A nanobody against an XRE family transcriptional regulator

The starting design was a 115-residue nanobody, modelled against a largely helical, positively charged face of an XRE family transcriptional regulator from Eubacteriales. All structures here were predicted, and every change in binding was a computer's estimate rather than a measurement.

Target sequence: MDANYREIGRRIARRRKQLGLKQSEVEELADIGYKYLSNIERGISIPSIEVILRLSAALDTTPDEFLVGTAHTENEDWKQVAQLLSTLSPAQLKLARSLLVWLSEQELA

Starting nanobody: QVQLQESGGGLVQPGGSLRLSCAASGSVSSIVDMGWYRQPPGKQREWVATIWDDGETDYADSVKGRFAISRDNAKNTVYLQMNDLKPEDTAVYYCNADTPDDESWGQGTQVTVSS

The two are predicted to dock like this:
């Protein structure tokens, strides 16, 4: 589980604590399953957009309180690769796509 | 599965200081965060402070600058240092710990700020 989801969960927990609510009370207000909020707050479960909206409403706030500044992944090396891809011709991109599919199927030690 | 034991409550004059302790036992390795809540007489319980598993701290606006939460990992104990106490800080103070499966609460310790 990368750090972005852990940070989102902490912000949800922080807002809940600020409002003086228990996890079970928020689960009821947001109409989400038993113990699901605990998993979200720990970064174990990745909440859907709909769940984020329900939690925002239940916690009297907006999704940006939970999400702003968390868009970066734990590993941003892919952006450097993406930048290289943007310089390629259509023919090179077709080959690169095939190579990336092949690579994604490999188990690296 | 986590048991919490508060201590350190008592009677103190306005402007005084008090330090609460909360010792955790049981499945302590599963604790994600610990903190303090309080219930003033005739009012609903309110959040006071939290210390997270990475050591960051958060405080309610009403106590920021006067209270400090800290943790002694060797003793599995969280402390709440309360300075510049005011009559409105009078409450039963509860220790809380969140784990992946549930939350645990202590039985509470009374803090009374009275002249």
């Amino acid at each position: 589980m990368d750090a972005n989801y852990r940070e989102i969960g902490r912000r949800i927990a922080r807002r809940r604590k600020q409002l003086g609510l228990k996890q079970s009370e928020v689960e009821e207000l947001a109409d989400i399953g038993y113990k699901y909020l605990s998993n979200i707050e720990r970064g174990i479960s990745i909440p859907s957009i709909e769940v984020i909206l329900r939690l925002s409403a239940a916690l009297d706030t907006t999704p940006d309180e939970f999400l702003v500044g968390t868009a970066h992944t734990e590993n941003e090396d892919w952006k450097q690769v993406a930048q290289l891809l943007s310089t390629l011709s259509p023919a090179q991109l077709k080959l690169a796509r095939s190579l990336l599919v092949w690579l994604s199927e490999q188990e690296l030690a | 599965q986590v048991q919490l034991q508060e201590s350190g409550g008592g009677l103190v004059q306005p402007g005084g200081s008090l330090r609460l302790s909360c010792a955790a036992s049981g499945s302590v390795s599963s604790i994600v965060d610990m903190g303090w809540y309080r219930q003033p007489p005739g009012k609903q319980r309110e959040w006071v402070a939290t210390i997270w598993d990475d050591g960051e701290t958060d405080y309610a606006d009403s106590v920021k600058g006067r209270f400090a939460i800290s943790r002694d990992n060797a003793k599995n104990t969280v402390y709440l240092q309360m300075n510049d106490l005011k009559p409105e800080d009078t409450a039963v103070y509860y220790c809380n710990a969140d784990t992946p499966d549930d939350e645990s609460w202590g039985q509470g310790t009374q803090v009374t700020v009275s002249s």

Residues are numbered sequentially along each chain, not by an antibody scheme. In CDR2, the nanobody's Trp52 lay across the target's Arg10, Ala13, Arg14 and Lys17, while its Asp53, Asp54, Glu56 and Asp58 formed salt bridges among target Arg6, Arg10 and Arg14. Asp33 of CDR1 and Asp98 of CDR3 converged on target Lys17. Each round made swaps in the best nanobody so far, called the baseline.

The first round tried Asp101Glu in CDR3, where the aspartate grazed target Lys35. Predicted binding was essentially unchanged. The longer glutamate only brushed the target's Tyr34 and Lys35, and the swap was not kept.

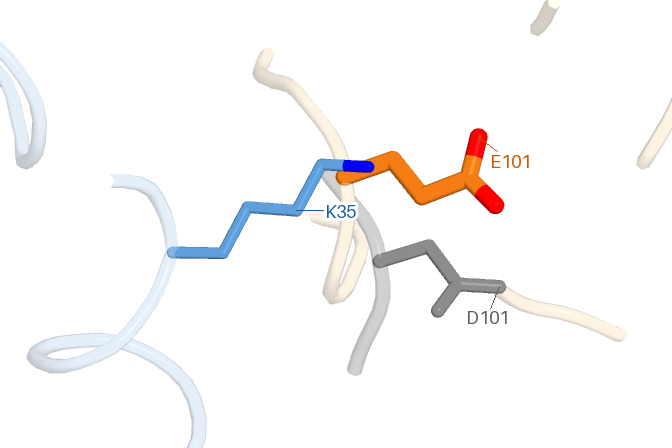
Asp101Glu near target Lys35, with the old side chain gray, the new one orange and target residues blue. Here and below, any dashes link polar atoms that lie close in one sampled model; the text follows the consensus of the predictions, so the two can differ.

Trp52Val/Asp102Glu replaced the broadly contacting tryptophan and a CDR3 aspartate with no lasting partner. The predicted effect was negative, and the variant could not be placed reliably on the target. Losing the large ring was the likelier cause, though the pair was not separated.

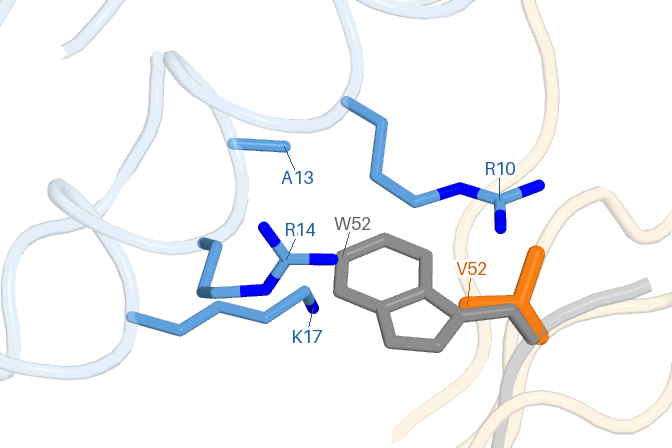
Trp52Val, laid onto the earlier design's pose, with target Arg10, Ala13, Arg14 and Lys17.

Asp98Glu lengthened a side chain that bridged to target Arg16 and Lys17 while lying near the like-charged Glu41. This variant was predicted to bind more tightly and became the baseline. Its partners were the same, so the contacts did not explain the gain; an extra methylene may have allowed better salt-bridge geometry.

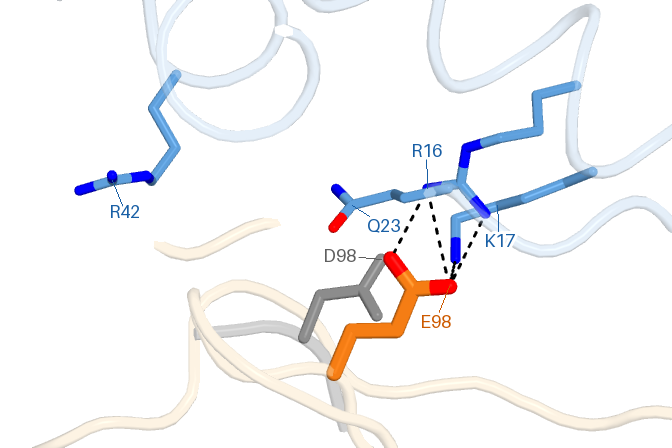
Asp98Glu with target Arg16, Lys17, Gln23 and Arg42.

Next came Thr50Pro/Glu98Leu, removing a CDR2 threonine that skimmed target Lys17 along with the doubly bridged glutamate. Predicted binding was sharply reduced, and no dependable arrangement of the complex emerged. Leucine cannot form salt bridges and proline may have distorted the backbone, so either could have contributed.

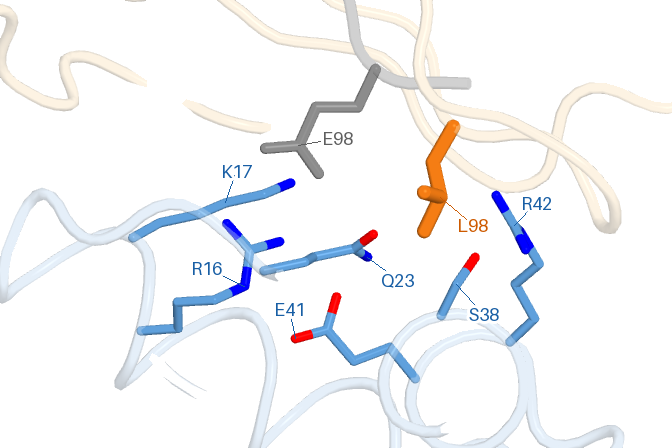
Glu98Leu with target Arg16, Lys17, Gln23, Ser38, Glu41 and Arg42.

Asp33Lys reversed the charge of a residue paired with target Lys17. It was expected to hurt badly. The lysine found a salt bridge to target Glu41, but sat against Lys17 and close to Arg16, while the nanobody's Pro100 lost its contacts with target Ser38 and Arg42. Repulsion in this basic patch probably outweighed the new bridge.

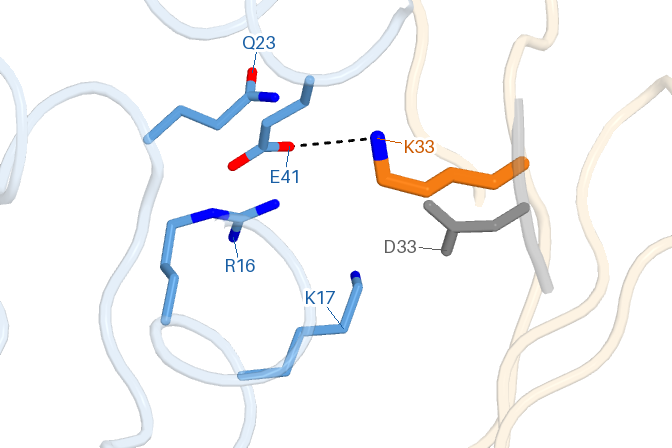
Asp33Lys with target Arg16, Lys17, Gln23 and Glu41.

Glu98Pro again replaced the partner of target Arg16 and Lys17, this time alone. The nanobody was predicted to bind more weakly. Proline made only glancing contact with those two and Gln23, suggesting that the lost salt bridges mattered.

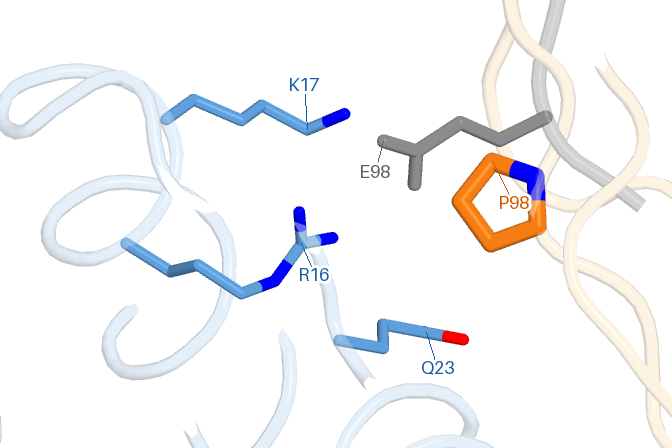
Glu98Pro with target Arg16, Lys17 and Gln23.

In the following round, Trp52Thr exchanged the ring resting on target Arg10, Ala13 and Lys17 for a small polar group. The predicted effect was strongly negative, leaving the nanobody's position uncertain. Like valine, threonine was presumably too small to cover the helix and the long stems of its basic side chains.

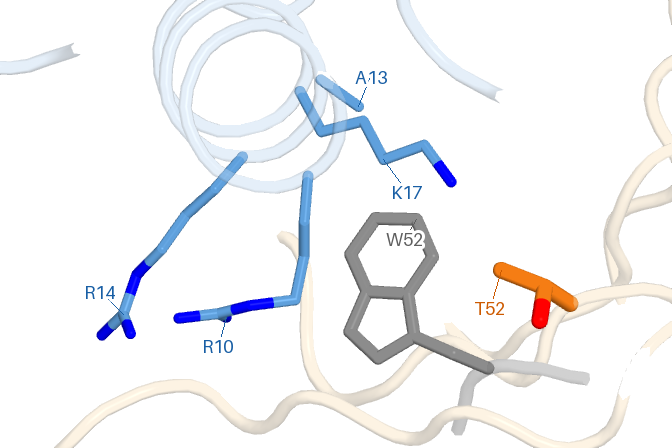
Trp52Thr with target Arg10, Ala13, Arg14 and Lys17.

Glu98Arg put a positive charge where the glutamate had bridged to target Arg16 and Lys17. Predicted binding was reduced. The arginine paired with target Glu41 and leaned on Gln23, but now faced two like charges. As at position 33, satisfying one acid seemed a poor trade for opposing two bases.

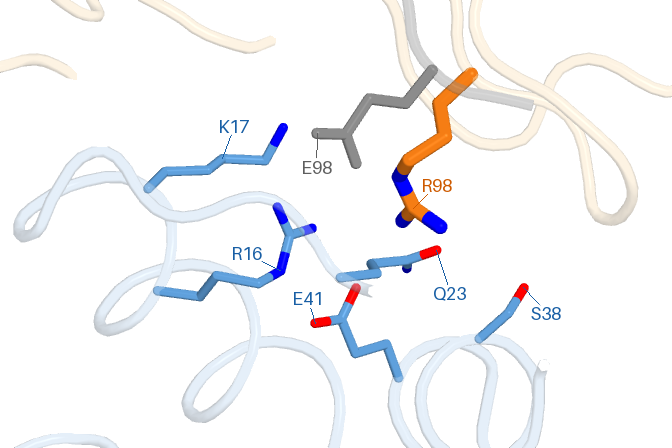
Glu98Arg with target Arg16, Lys17, Gln23, Ser38 and Glu41.

Asp33Asn/Asp101Asn neutralized two aspartates, which in this baseline formed salt bridges to target Lys17 and Lys35 respectively. Predicted binding was improved, and both swaps were carried forward. Asn33 held Lys17 through a hydrogen bond, while Asn101 settled against target Tyr34 and Lys35 and made a backbone hydrogen bond to Gln23. Neither swap could be credited alone, but the two charges appeared dispensable.

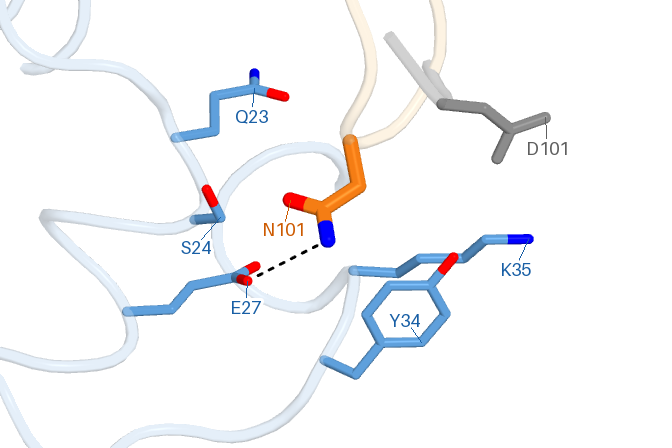
Asp101Asn with target Gln23, Ser24, Glu27, Tyr34 and Lys35.

Thr50Glu/Asp53Tyr altered the threonine at the edge of target Lys17 and an aspartate bridged to target Arg6. The pair was expected to hurt considerably. Glu50 gained a salt bridge to Lys17, but Tyr53 only grazed the target's Arg6 and Arg42, and the nanobody's Glu103 left target Lys22. The contacts did not fully account for so large a drop.

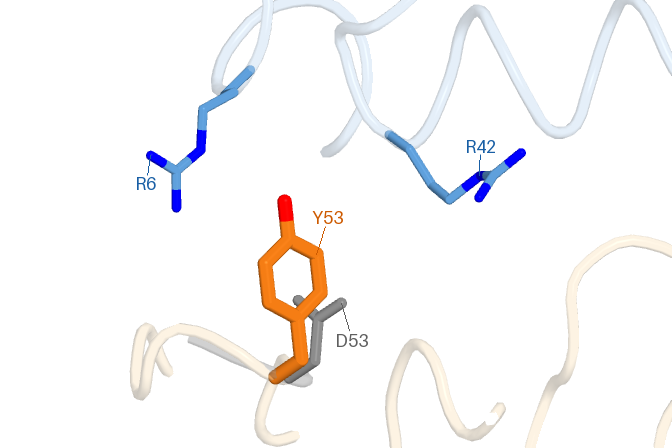
Asp53Tyr with target Arg6 and Arg42.

Glu98Gln kept the glutamate's shape but removed the charge that engaged target Arg16 and Lys17. The predicted effect was negative. Glutamine hydrogen-bonded to target Gln23 instead of bridging to the basic pair, which implied that length without charge was insufficient here.

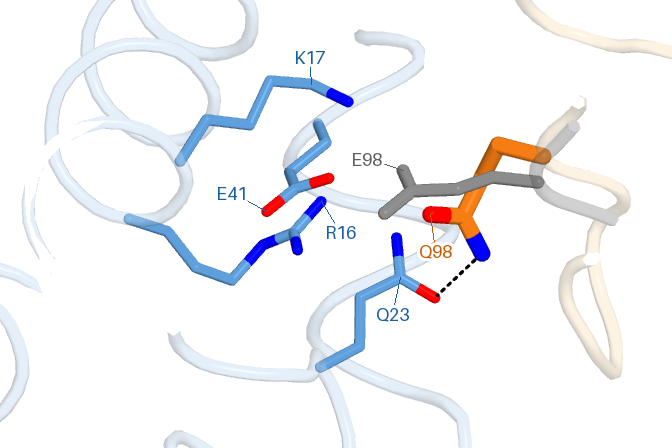
Glu98Gln with target Arg16, Lys17, Gln23 and Glu41.

Asp53Tyr was then tried by itself, replacing the aspartate paired with target Arg6. Weaker binding was predicted. The tyrosine found no stable contact, apparently giving up a favorable charge for nothing. The loss was smaller than with Thr50Glu present, suggesting that Glu50 had added a cost despite its salt bridge.

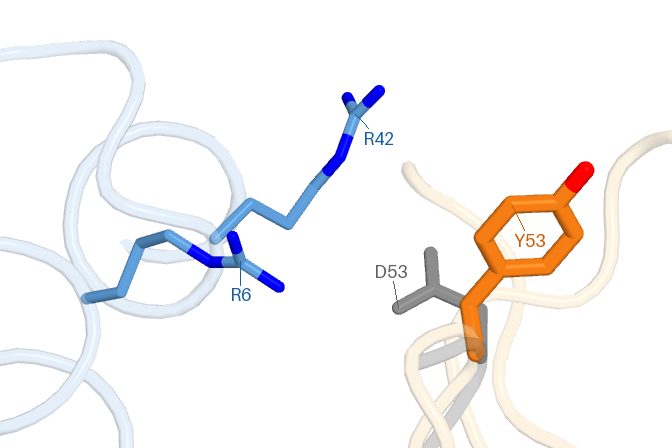
Asp53Tyr with target Arg6 and Arg42.

Asp54Asn/Asp58Ile removed two CDR2 acids, the first bridged to target Arg6 and Arg10, the second to Arg14. Predicted binding was reduced. Asn54 scarcely reached Arg6, and Ile58 lay against Arg14 with no charge to offer. The nanobody's Glu56 took up bridges to Arg6 and Arg10, though its Asp53 lost Arg6. Leaving Arg14 without its bridge was a plausible, unisolated cause.

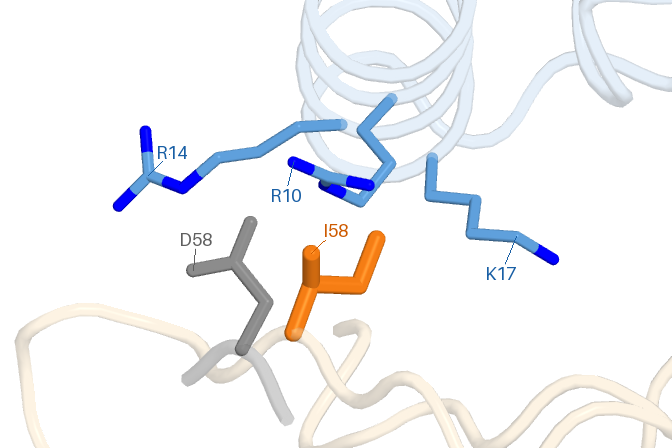
Asp58Ile with target Arg10, Arg14 and Lys17.

Asp54Leu/Tyr59Gly replaced the same partner of target Arg6 and Arg10, plus a tyrosine with a backbone hydrogen bond to target Arg14. Predicted binding stayed about level, so the baseline stood. Leu54 rested on Arg6, glycine preserved the backbone bond, and the nanobody's Glu56 again bridged to Arg6 and Arg10. Neighboring acids seemed able to cover for one another.

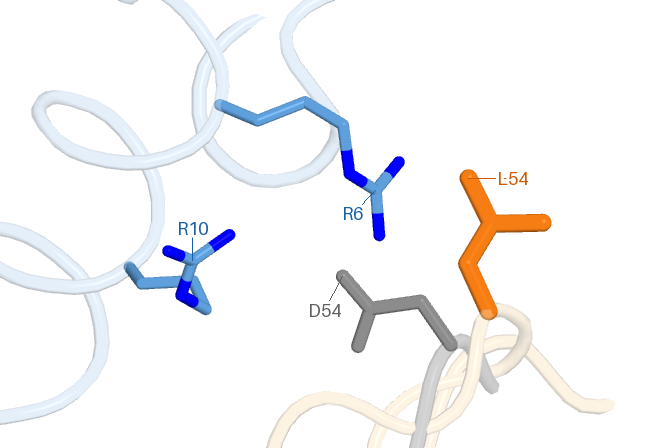
Asp54Leu with target Arg6 and Arg10.

Val32Thr added polarity to a CDR1 position lying against target Arg42. The swap was expected to help and joined the baseline. Threonine kept that contact; elsewhere the nanobody's Glu56 bridged to target Arg10 and its Pro100 met Lys35, although Asp53 let go of Arg6. A hydroxyl may have suited the arginine's surroundings, but no new hydrogen bond from it explained the gain.

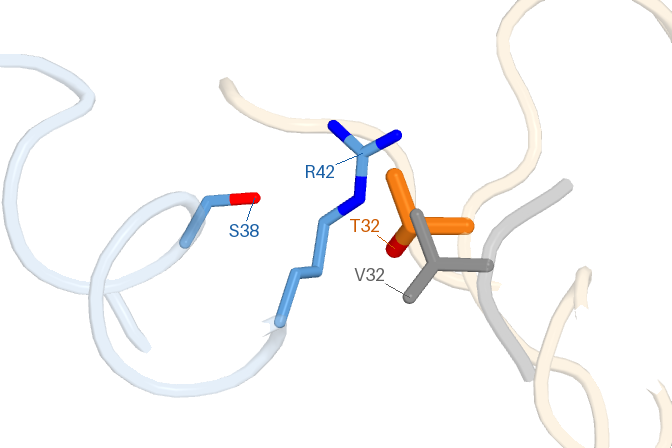
Val32Thr with target Ser38 and Arg42.

Glu56Val/Asp102His changed a glutamate that bridged to target Arg10 near the like-charged Glu7, and an aspartate still without a regular partner. The predicted effect was neutral, and neither swap was retained. Val56 stayed against Arg10, and His102 brushed target Tyr34. Relief from repulsion may have offset the lost bridge.

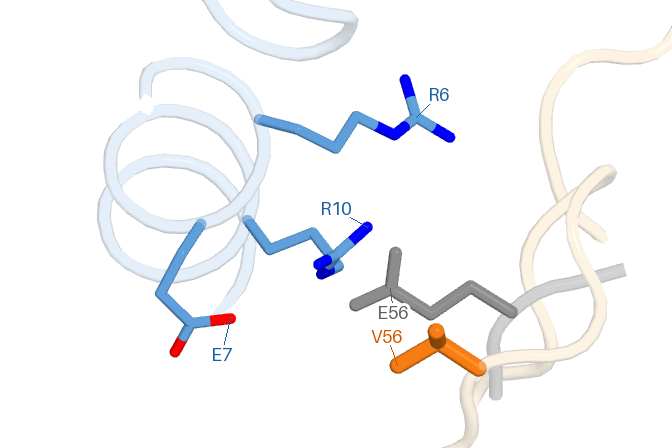
Glu56Val with target Arg6, Glu7 and Arg10.

Thr32Ser/Asn101Tyr trimmed the residue against target Arg42 and enlarged the one against Tyr34 and Lys35. This variant was predicted to bind more weakly. Ser32 still met Arg42, but Tyr101 kept only Lys35. The missing methyl group, the bulky ring or both may have loosened the fit.

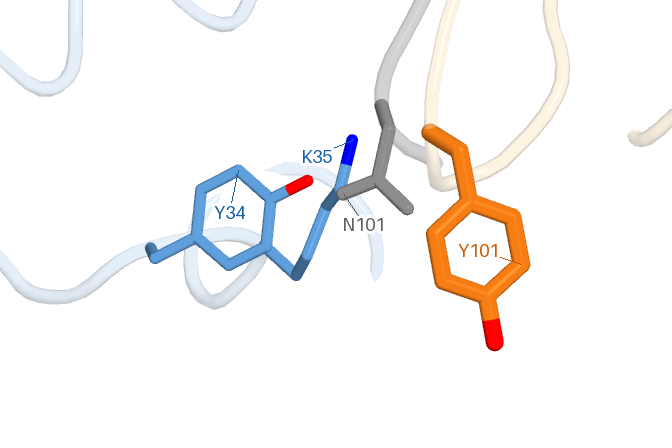
Asn101Tyr with target Tyr34 and Lys35.

The best design overall carried Val32Thr/Asp33Asn/Asp98Glu/Asp101Asn. It was predicted to bind much more tightly than the starting nanobody, with a confidently modelled interface in which its Asp53 now bridged to target Arg42.

Final nanobody: QVQLQESGGGLVQPGGSLRLSCAASGSVSSITNMGWYRQPPGKQREWVATIWDDGETDYADSVKGRFAISRDNAKNTVYLQMNDLKPEDTAVYYCNAETPNDESWGQGTQVTVSS

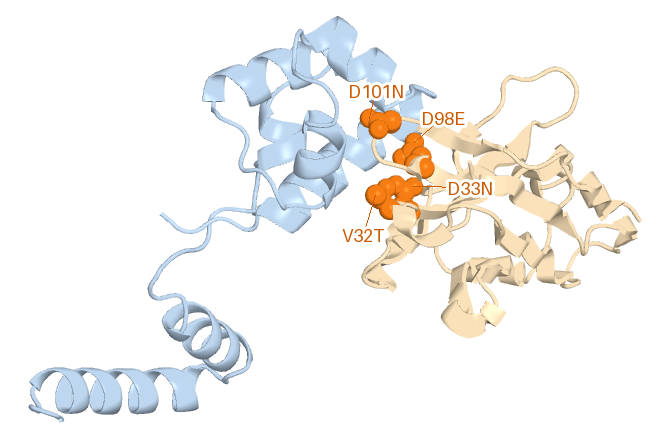
The whole final complex, with the target pale blue, the nanobody pale orange and side chains that differ from the start as orange spheres.

The predictions favored a binder built around two anchors: tryptophan at 52, covering the target's helix at Arg10 and Ala13, and glutamate at 98, reaching target Arg16 and Lys17. They also favored aspartate over tyrosine at 53 and, less certainly, an acid at 58 for target Arg14. The acids at 54 and 56 could each be spared in a paired swap. Threonine suited position 32 beside target Arg42, and asparagines at 33 and 101, tested together, suited target Lys17 and the Tyr34 and Lys35 loop. The changes to avoid were a small residue at 52, an uncharged one at 98, and a positive charge at 33 or 98, even when it paired with target Glu41.